# An antibody Fv against a marine sediment acetyltransferase

The surface that this antibody covers lies toward the N-terminal end of an acetyltransferase from a marine sediment metagenome. It combines strands bearing aliphatic side chains with adjoining loops and several acidic residues. Structures and outcomes alike are computed, and none has been confirmed by experiment.

The target, which may be a single domain of the enzyme: MHNDVDGVKQSGHVEIESVGFLPQIGDNVKFCGFNNQKLTLIIGNNVQIEDDVRIVGGGIVTLSDNITLHNHVSILGRGDCFIGTNTWVAQYTSLDCEGGLEIGNDCCIGYNCQIWSHVCRVPYLENMRFHGRAKTVLKDRVWLQGGLITINPGVIIGEDCVIFSQSVVNHNTLPKKVYGGIPAKLIEKFDSPYNE

The starting Fv: VH: QVQLVQSGAEVKKPGSSVKVSCRASGGSFIVRAISWVRQAPGQGLEWMGGILPKLGATHYAQKFQGRVTITADASTSTAYMELSSLRSEDTAVYYCARMRYYYSDSSKLLHSAIAYWGQGTLVTVSS VL: AIRMTQSPSSVSASVGDRVTITCRASQSIYNGLAWYQQKPGKAPKLLIYSASILQSGVPSRFSGSGSGTDFTLTISSLQPEDFATYYCQQGFTYPPTFGPGTKVDIK

This is the structural model for those sequences.
């Protein structure tokens, strides 16, 4: 798929809306609707989409002003995805919007993170069949520090939070706090070795 | 079937303001960018600005910066263009329009065209 | 802002004629060009975008070509309903700008 704009291919079912003309789009970028579903891509001003980014969906994906999607970022799923102003998403991060995903303004999303909004239980392990969809929310000024962070479906990360590298966040956070670990736990202010 | 229906013709005095409405139907209003383009009598077309209702983001041509305000009301699926400090040279037909964006592999940028137009609203500025 | 020019400013032609209209941009706009038809008292109608891609519902007698700075709209066999003014528009950079128009009169 060379590009997903009108007139390139049939049934790509991608509509793009913008007030500006200036997203910078790298090589091998793919915008694609799921079969028989339409991807609506809303792009604000000064958006940068680097090489090998993929946006494959069936809902509304909104990229606010001054967003950077670094190379190999993917946004996948049939629900809606919203990314707020001045947020950047580092290389190789996967954004699952099947259950809905909202990322606020001024967020920094680290390298190779996985932000989930759904889970498919493996039936043979539990003899259960369900697709758990739950909207995941990162409030404003959230920092997924470094990278390799997993956010479970339905988690709400409060504003001004920092999540340390390699954490798995499986519960909502308080705002203005630091979390880390597997599973992520509240980390008090780091001890100062200088103050006894 | 996308339709853009504008408010009726207006006659205004110099120095006043005009507010033209554009009601959209046949699709989700909140996700569709709306632009405004004018055409003075016997003249060509001039893009004024636009709005992306979901984001509230606006963009104005430099010529109109400071005099034009574009807004949207999702509850009525209506966009508005208000032009202040009117002069006789602002006499024109004002169109609301929906943009079409497409990716150009040669430039690596999104390019635009105007896919759908309202019927136009004549604004006459005379003393 | 990118300045657009068109040539000729007007043309008179007979039904069945091949009509060619040119558009020039003040700098390269790659393939970021659209063509519009406007009949008196009506809003413009999009004919071609991306320099050469025909808008849905537009007759195949219309075609566009060119890239960079020089572009052409061609009507292969003029029909009575093609009496109109034709505008080019660059959509490459902000703000979009239009050519001054070419009036096509049917003899």
């Amino acid at each position: 798929m060379h590009n997903d704009v009108d007139g390139v291919k049939q049934s790509g079912h991608v509509e793009i809306e913008s007030v500006g003309f200036l997203p910078q789009i790298g090589d091998n970028v793919k915008f694609c609707g799921f079969n028989n579903q339409k991807l609506t891509l809303i792009i604000g001003n000064n958006v940068q989409i680097e090489d090998d980014v993929r946006i494959v969906g069936g809902g509304i994906v909104t990229l606010s002003d001054n967003i950077t999607l670094h190379n190999h970022v993917s946004i996948l799923g049939r629900g809606d995805c919203f990314i707020g102003t001045n947020t950047w998403v580092a290389q190789y991060t996967s954004l699952d919007c099947e259950g809905g995903l909202e990322i606020g303004n001024d967020c920094c999303i680290g390298y190779n993170c996985q932000i989930w909004s759904h889970v498919c239980r493996v039936p043979y392990l539990e003899n259960m069949r369900f697709h758990g969809r739950a909207k995941t929310v990162l409030k404003d000024r959230v920092w997924l520090q470094g990278g390799l962070i997993t956010i479970n479906p339905g988690v709400i990360i409060g504003e001004d939070c920092v999540i340390f590298s390699q954490s798995v966040v499986n519960h909502n956070t308080l705002p203005k706090k630091v979390y880390g670990g597997i599973p992520a736990k509240l980390i008090e202010k780091f001890d100062s070795p200088y103050n006894e | 079937q996308v339709q853009l229906v504008q408010s009726g013709a207006e006659v205004k005095k110099p120095g006043s303001s005009v507010k033209v409405s554009c009601r959209a139907s046949g699709g989700s209003f909140i996700v569709r960018a709306i632009s405004w383009v004018r055409q003075a009598p016997g003249q060509g077309l001039e893009w004024m600005g636009g709005i992306l209702p979901k984001l509230g983001a606006t963009h104005y041509a430099q010529k109109f910066q400071g005099r034009v305000t574009i807004t949207a009301d999702a509850s009525t699926s209506t966009a508005y263009m208000e032009l202040s400090s009117l002069r006789s040279e602002d006499t024109a037909v004002y169109y609301c329009a929906r943009m079409r964006y497409y990716y150009s592999d040669s430039s690596k940028l999104l390019h635009s065209a105007i896919a759908y137009w309202g019927q136009g609203t004549l604004v006459t500025v005379s003393s | 802002a990118i300045r657009m020019t068109q040539s000729p400013s007007s043309v008179s032609a007979s039904v069945g004629d091949r009509v060619t209209i040119t558009c020039r941009a003040s700098q390269s706009i790659y393939n970021g060009l659209a063509w519009y038809q406007q009949k008196p008292g009506k809003a413009p109608k999009l004919l071609i975008y991306s320099a050469s891609i025909l808008q849905s519902g537009v007759p195949s007698r219309f075609s566009g070509s060119g890239s960079g700075t020089d572009f052409t709209l061609t009507i292969s066999s003029l029909q009575p309903e093609d009496f109109a003014t034709y505008y080019c528009q660059q959509g490459f950079t902000y703000p979009p700008t239009f050519g001054p128009g070419t009036k096509v009169d049917i003899k």

Binder residues are marked HC (heavy chain) or LC (light chain), and unmarked residues belong to the target. Numbering runs sequentially along each chain and follows no antibody scheme.

## CDR-H2 and the rim of the interface

It seems from the prediction that the HC A57P + HC T58S + HC Y102F + LC Y49I variant binds less strongly than the starting design. The original residues only graze Val19, Asn45, Val5 and Asp6, respectively. The variant cannot be placed reliably, and such faint contacts do not explain the loss.

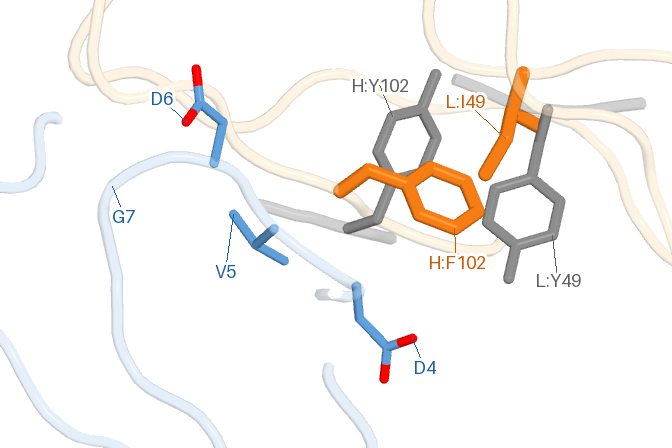
HC Y102F + LC Y49I near target Asp4, Val5, Asp6 and Gly7, with old side chains gray, new ones orange and target residues blue. These views use one predicted model apiece and draw its polar contacts as dashes; the description keeps to bonds found in a majority of the models.

For HC L52F, predicted affinity is sharply down. HC Leu52, in CDR-H2, rests against Ile42 on a target strand, and with phenylalanine there is no dependable model of the complex. A rigid aromatic ring is probably too bulky for a site that accommodates leucine.

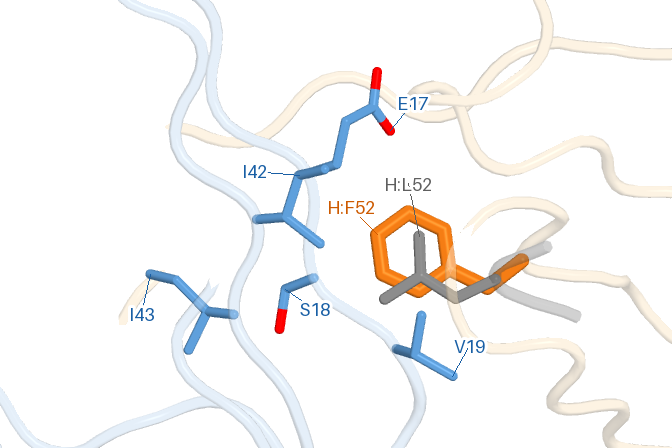
HC L52F beside target Val19, Ile42 and Ile43.

For HC A57M + HC L110M, the expected strength of binding shrinks. HC Ala57 lies at the rim near Val19, while HC Leu110 of CDR-H3 nestles among Ile16, Pro23 and Ile25. Long, flexible methionine may suit either site poorly, but the binding mode is uncertain and the mutations cannot be separated.

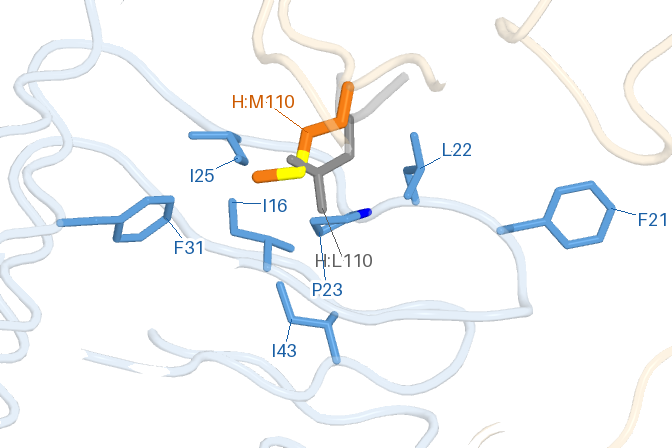
HC L110M among target Ile16, Pro23 and Ile25.

## The strand face around Ile42

HC V31I is predicted to stabilize binding and becomes the best design so far. In CDR-H1, valine touches Thr40, Ile42 and Ile60, whereas isoleucine engages the two target isoleucines. Its extra carbon plausibly fits this hydrophobic face more snugly. Neighbouring HC Arg32 now lies against Glu17, although HC Leu55 loses Phe82, and HC Ser112 and LC Pro96 lose Phe21.

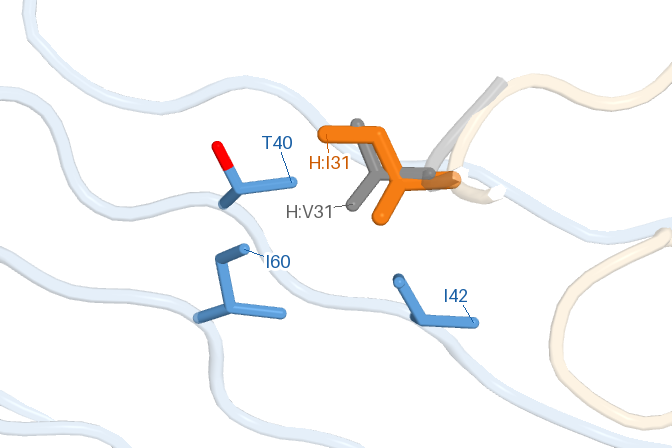
HC V31I with target Thr40, Ile42 and Ile60.

The computed call for HC I31F + HC Y101G is a large loss. A ring replaces the isoleucine on Ile42 and Ile60. Glycine removes the CDR-H3 tyrosine that lies along Ile16, Glu17 and Ser18 and hydrogen-bonds to the Ser18 backbone. No reliable complex emerges, and either crowding or lost contact could be responsible.

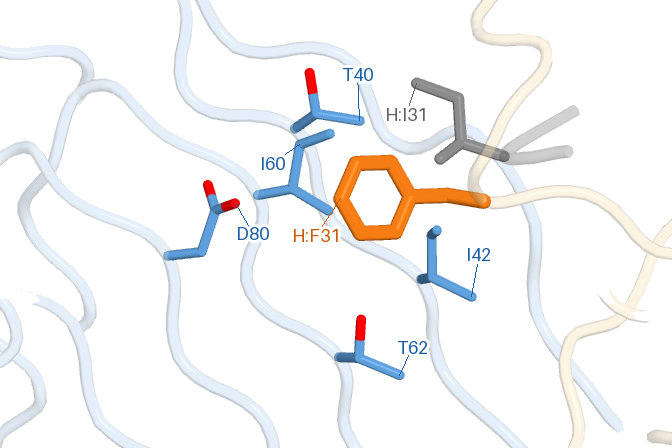
HC I31F near target Thr40, Ile42 and Ile60.

The binder bearing HC L52G + LC Y94K falls far short of the best design so far in predicted binding. HC Leu52 spans Val19 and Ile42, and LC Tyr94 of CDR-L3 covers Val19, Gly20 and Leu22. The variant's position is unresolved, but removing one side chain and putting a charge on the other probably deprives Val19 and its neighbours of nonpolar cover.

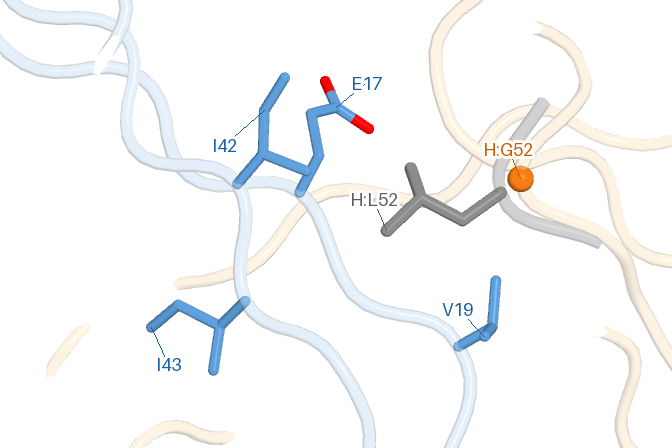
HC L52G laid onto the earlier design's pose, near target Val19 and Ile42.

The HC K54R variant seems, in the model, to bind about as strongly as the best design so far, and it is not kept. Lysine contacts Ile42 and Thr62, while arginine contacts Ile42 and Phe82. Neither forms a salt bridge, so this looks like an even trade of packing between long side chains.

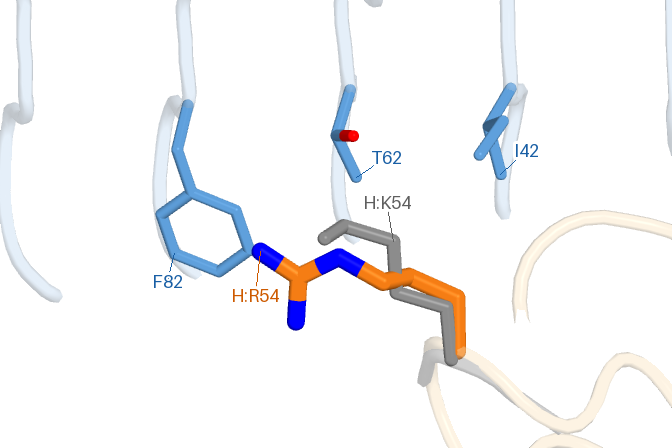
HC K54R with target Ile42, Thr62 and Phe82.

## CDR-H3 and the patch at Ile25

With HC G50H + HC L110Q, computed affinity drops steeply. Histidine adds bulk in CDR-H2 where glycine just reaches Val19. Glutamine brings a polar amide to the site where leucine meets Ile16, Leu22, Pro23 and Ile25. Burying an amide without hydrogen-bond partners is costly, but with no trustworthy structure, either mutation could account for the result.

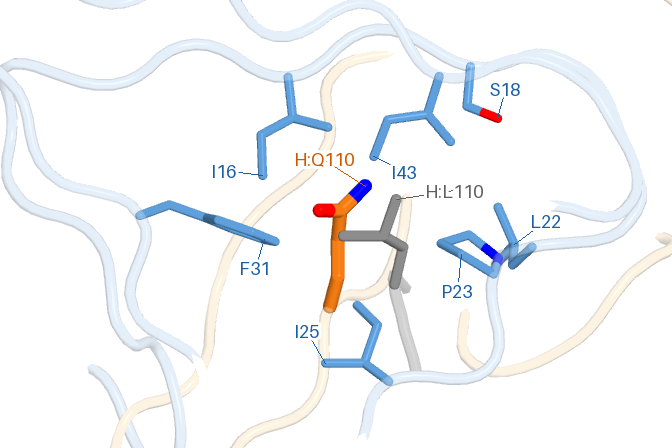
HC L110Q laid onto the earlier design's pose, among target Ile16, Leu22, Pro23 and Ile25.

For HC D105S + HC L110I, the predicted strength of binding grows, and both mutations are carried forward. Isoleucine retains Leu22, Pro23 and Ile25 while releasing Ile16. HC position 105 shifts from brushing Val8 and Lys9 to brushing Asp6 and Gly7, and HC Lys108 gains packing against Asp27. Shedding a negative charge near an acidic surface may help, as may the shape of isoleucine, but neither is tested alone.

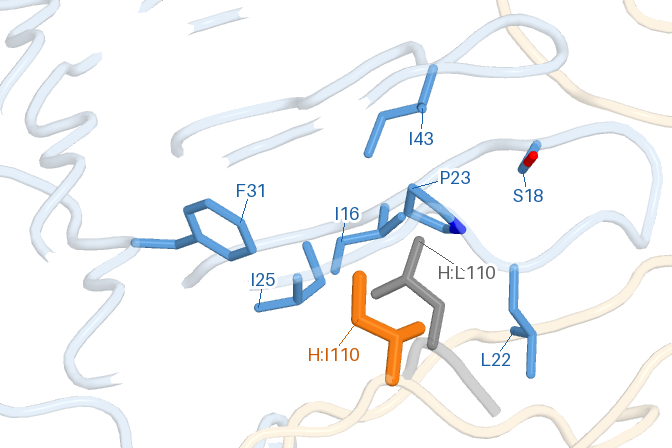
HC L110I among target Ile16, Leu22, Pro23 and Ile25.

## The polar margins of the heavy-chain loops

HC G50A + HC K54G + HC R100K + HC S104E is modelled as destabilizing for binding. The new alanine meets Val19 and HC Leu52 picks up Ser18, but glycine gives up the lysine's contacts with Ile42 and Thr62. In CDR-H3, HC Lys100 only skims Asp6 and Glu15, where arginine has no lasting partner. HC Glu104 loses the serine's light touch on Asp6. Lost packing and added negative charge are both plausible causes.

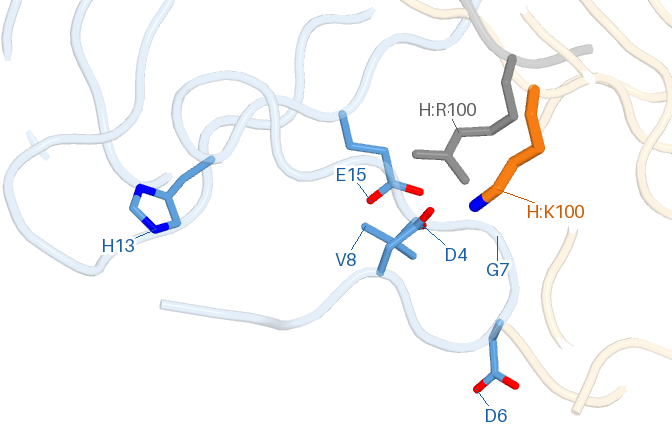
HC R100K near target Asp6 and Glu15.

The predicted call for HC A57S is a gain, making this the best design so far. Alanine sits loosely beside Val19, Asn45 and Asp65, whereas serine hydrogen-bonds to Asp65 in a target loop. Since this mutation stands alone, the new bond is the likely reason. A small hydroxyl can reach the carboxylate without the bulk of methionine or the backbone constraint of proline.

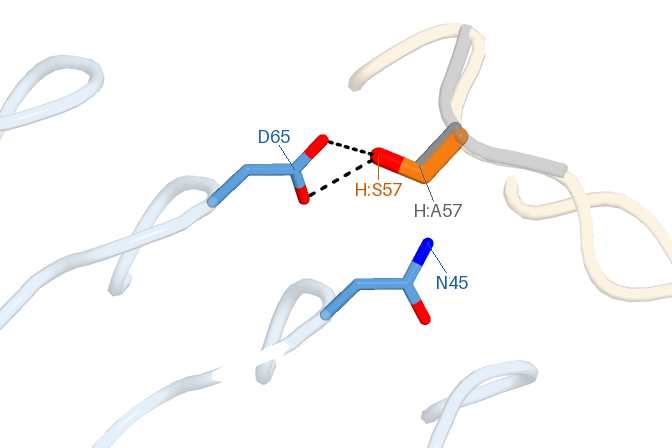
HC A57S with target Asn45 and Asp65.

The binder bearing HC T58S + HC Y103F is expected to underperform the best design so far. HC Thr58 makes a backbone hydrogen bond to Asn45 that is absent with serine, perhaps because the branched threonine steadies the local chain. In CDR-H3, the ring at HC position 103 keeps Phe31 but exchanges Val8 and Ile16 for Ile25 and Val29. HC Leu55 gains Ile42, yet the changes together are unfavorable.

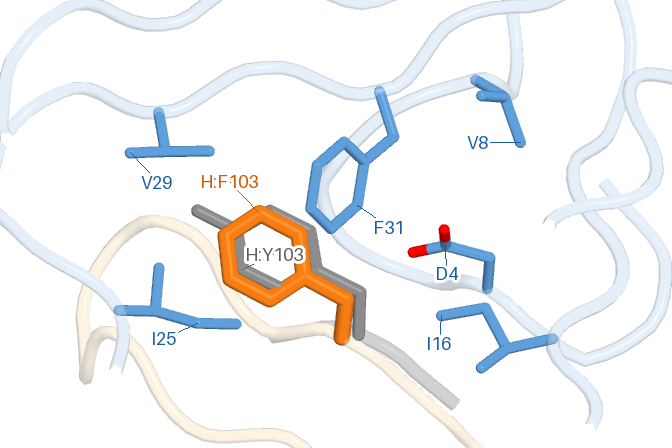
HC Y103F among target Val8, Ile16, Ile25, Val29 and Phe31.

On this background, HC K54R appears to leave predicted binding about level, and lysine stays. Lysine here touches only Thr62, and arginine moves to Ile42 and Phe82 with no evident benefit.

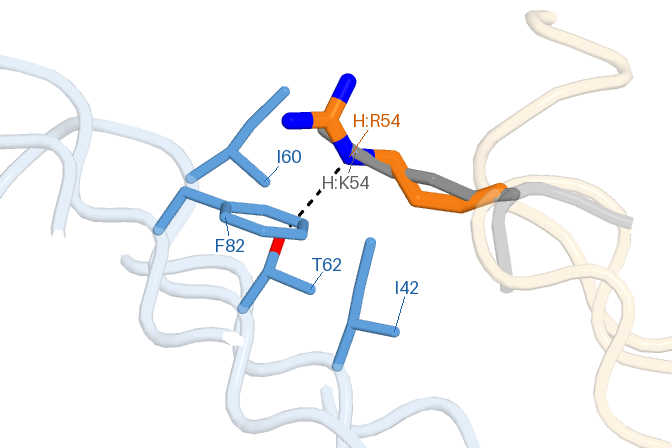
HC K54R beside target Ile42, Thr62 and Phe82.

## The loop at Asp27 and the CDR-H2 contacts

Predicted affinity is up for HC K108R + HC L109S + LC N31S + LC F92P, and the whole set is carried forward. Arginine keeps the lysine's salt bridge to Asp27 and extends its packing to Gly26. The other contacts are marginal: HC position 109 shifts from Pro23 to Ile25, LC position 31 leaves Val5, and LC position 92 still grazes Leu22. The broad guanidinium group is an appealing explanation, though no variant isolates it.

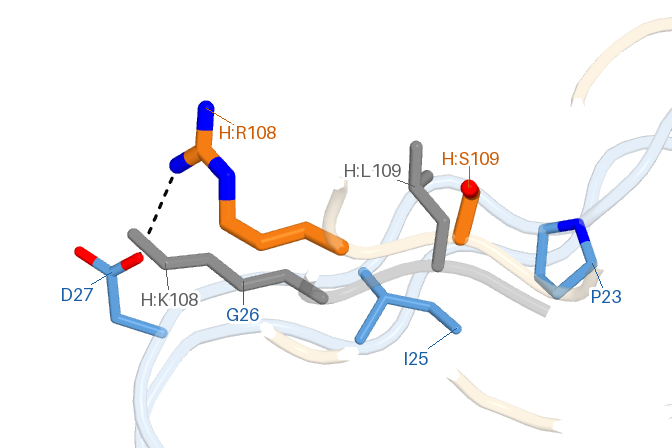
HC K108R + HC L109S along target Pro23, Ile25, Gly26 and Asp27.

With HC K54R in this setting, the computed strength of binding persists, and the mutation is not adopted. Arginine again swaps Thr62 for Ile42 and Phe82. HC Leu55 also reaches Phe82, while HC Arg32 loses its packing on Glu17, and these shifts may cancel.

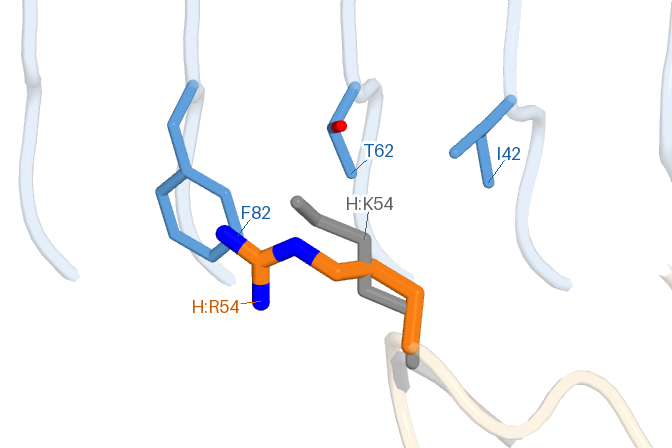
HC K54R against target Ile42, Thr62 and Phe82.

HC L52I + HC R108I + LC Y49S + LC P92L is predicted to destabilize binding. HC Ile52 keeps Val19 and Ile42 and adds Ser18. HC Ile108 lies along Ile25, Gly26 and Asp27 and forms a backbone hydrogen bond with Ile25, but cannot make the salt bridge. Neither new LC residue holds a target contact. Elsewhere, HC Lys54 trades packing on Thr62 for a hydrogen bond and HC Ser105 bonds to the Gly7 backbone, while HC His59 loses Gly20 and HC Ile110 loses Pro23. The missing charge pair is a likely, though unproven, contributor.

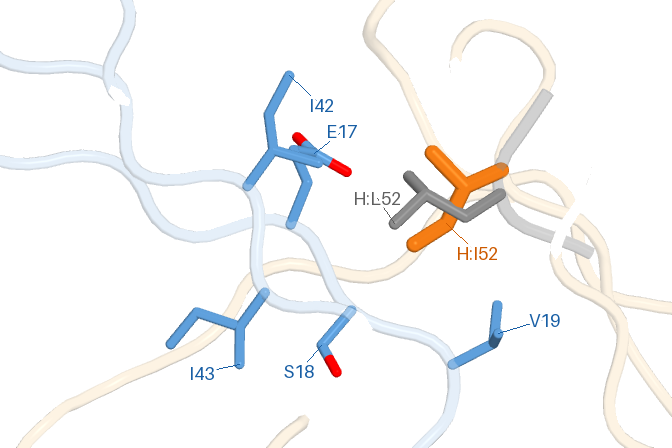
HC L52I with target Ser18, Val19 and Ile42.

## The interface as a whole

The best design overall carries HC V31I + HC A57S + HC D105S + HC K108R + HC L109S + HC L110I + LC N31S + LC F92P. It is predicted to bind far better than the starting Fv, with a confidently modelled interface.

Its sequence: VH: QVQLVQSGAEVKKPGSSVKVSCRASGGSFIIRAISWVRQAPGQGLEWMGGILPKLGSTHYAQKFQGRVTITADASTSTAYMELSSLRSEDTAVYYCARMRYYYSSSSRSIHSAIAYWGQGTLVTVSS VL: AIRMTQSPSSVSASVGDRVTITCRASQSIYSGLAWYQQKPGKAPKLLIYSASILQSGVPSRFSGSGSGTDFTLTISSLQPEDFATYYCQQGPTYPPTFGPGTKVDIK

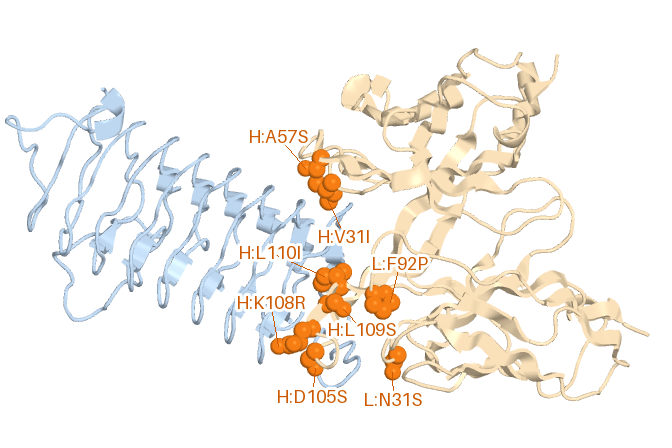
The whole final complex, with the target pale blue, the binder pale orange and side chains that differ from the start as orange spheres.

The predictions favor branched aliphatic side chains on the target's hydrophobic patches: HC Ile31 and HC Leu52 over Ile42, and HC Ile110 against Ile16, Pro23 and Ile25. Tyrosines provide broad cover, with HC Tyr101 along Ile16 to Ser18, HC Tyr103 on Val8, Ile25 and Phe31, and LC Tyr94 on Val19, Gly20 and Leu22.

Around these patches, the models favor partners for the target's acids. HC Arg32, never varied, pairs with Glu15 and Glu17, HC Arg108 pairs with Asp27, and HC Ser57 donates a hydrogen bond to Asp65. Threonine is preferred at HC position 58, next to Asn45, and lysine and arginine serve equally at HC position 54.

The clearest thing to avoid is an aromatic ring at HC position 52. Evidence from combined mutations also argues against a ring at HC position 31, glycine in place of a packing side chain, polar or charged groups on the hydrophobic patches, and loss of the positive charge facing Asp27.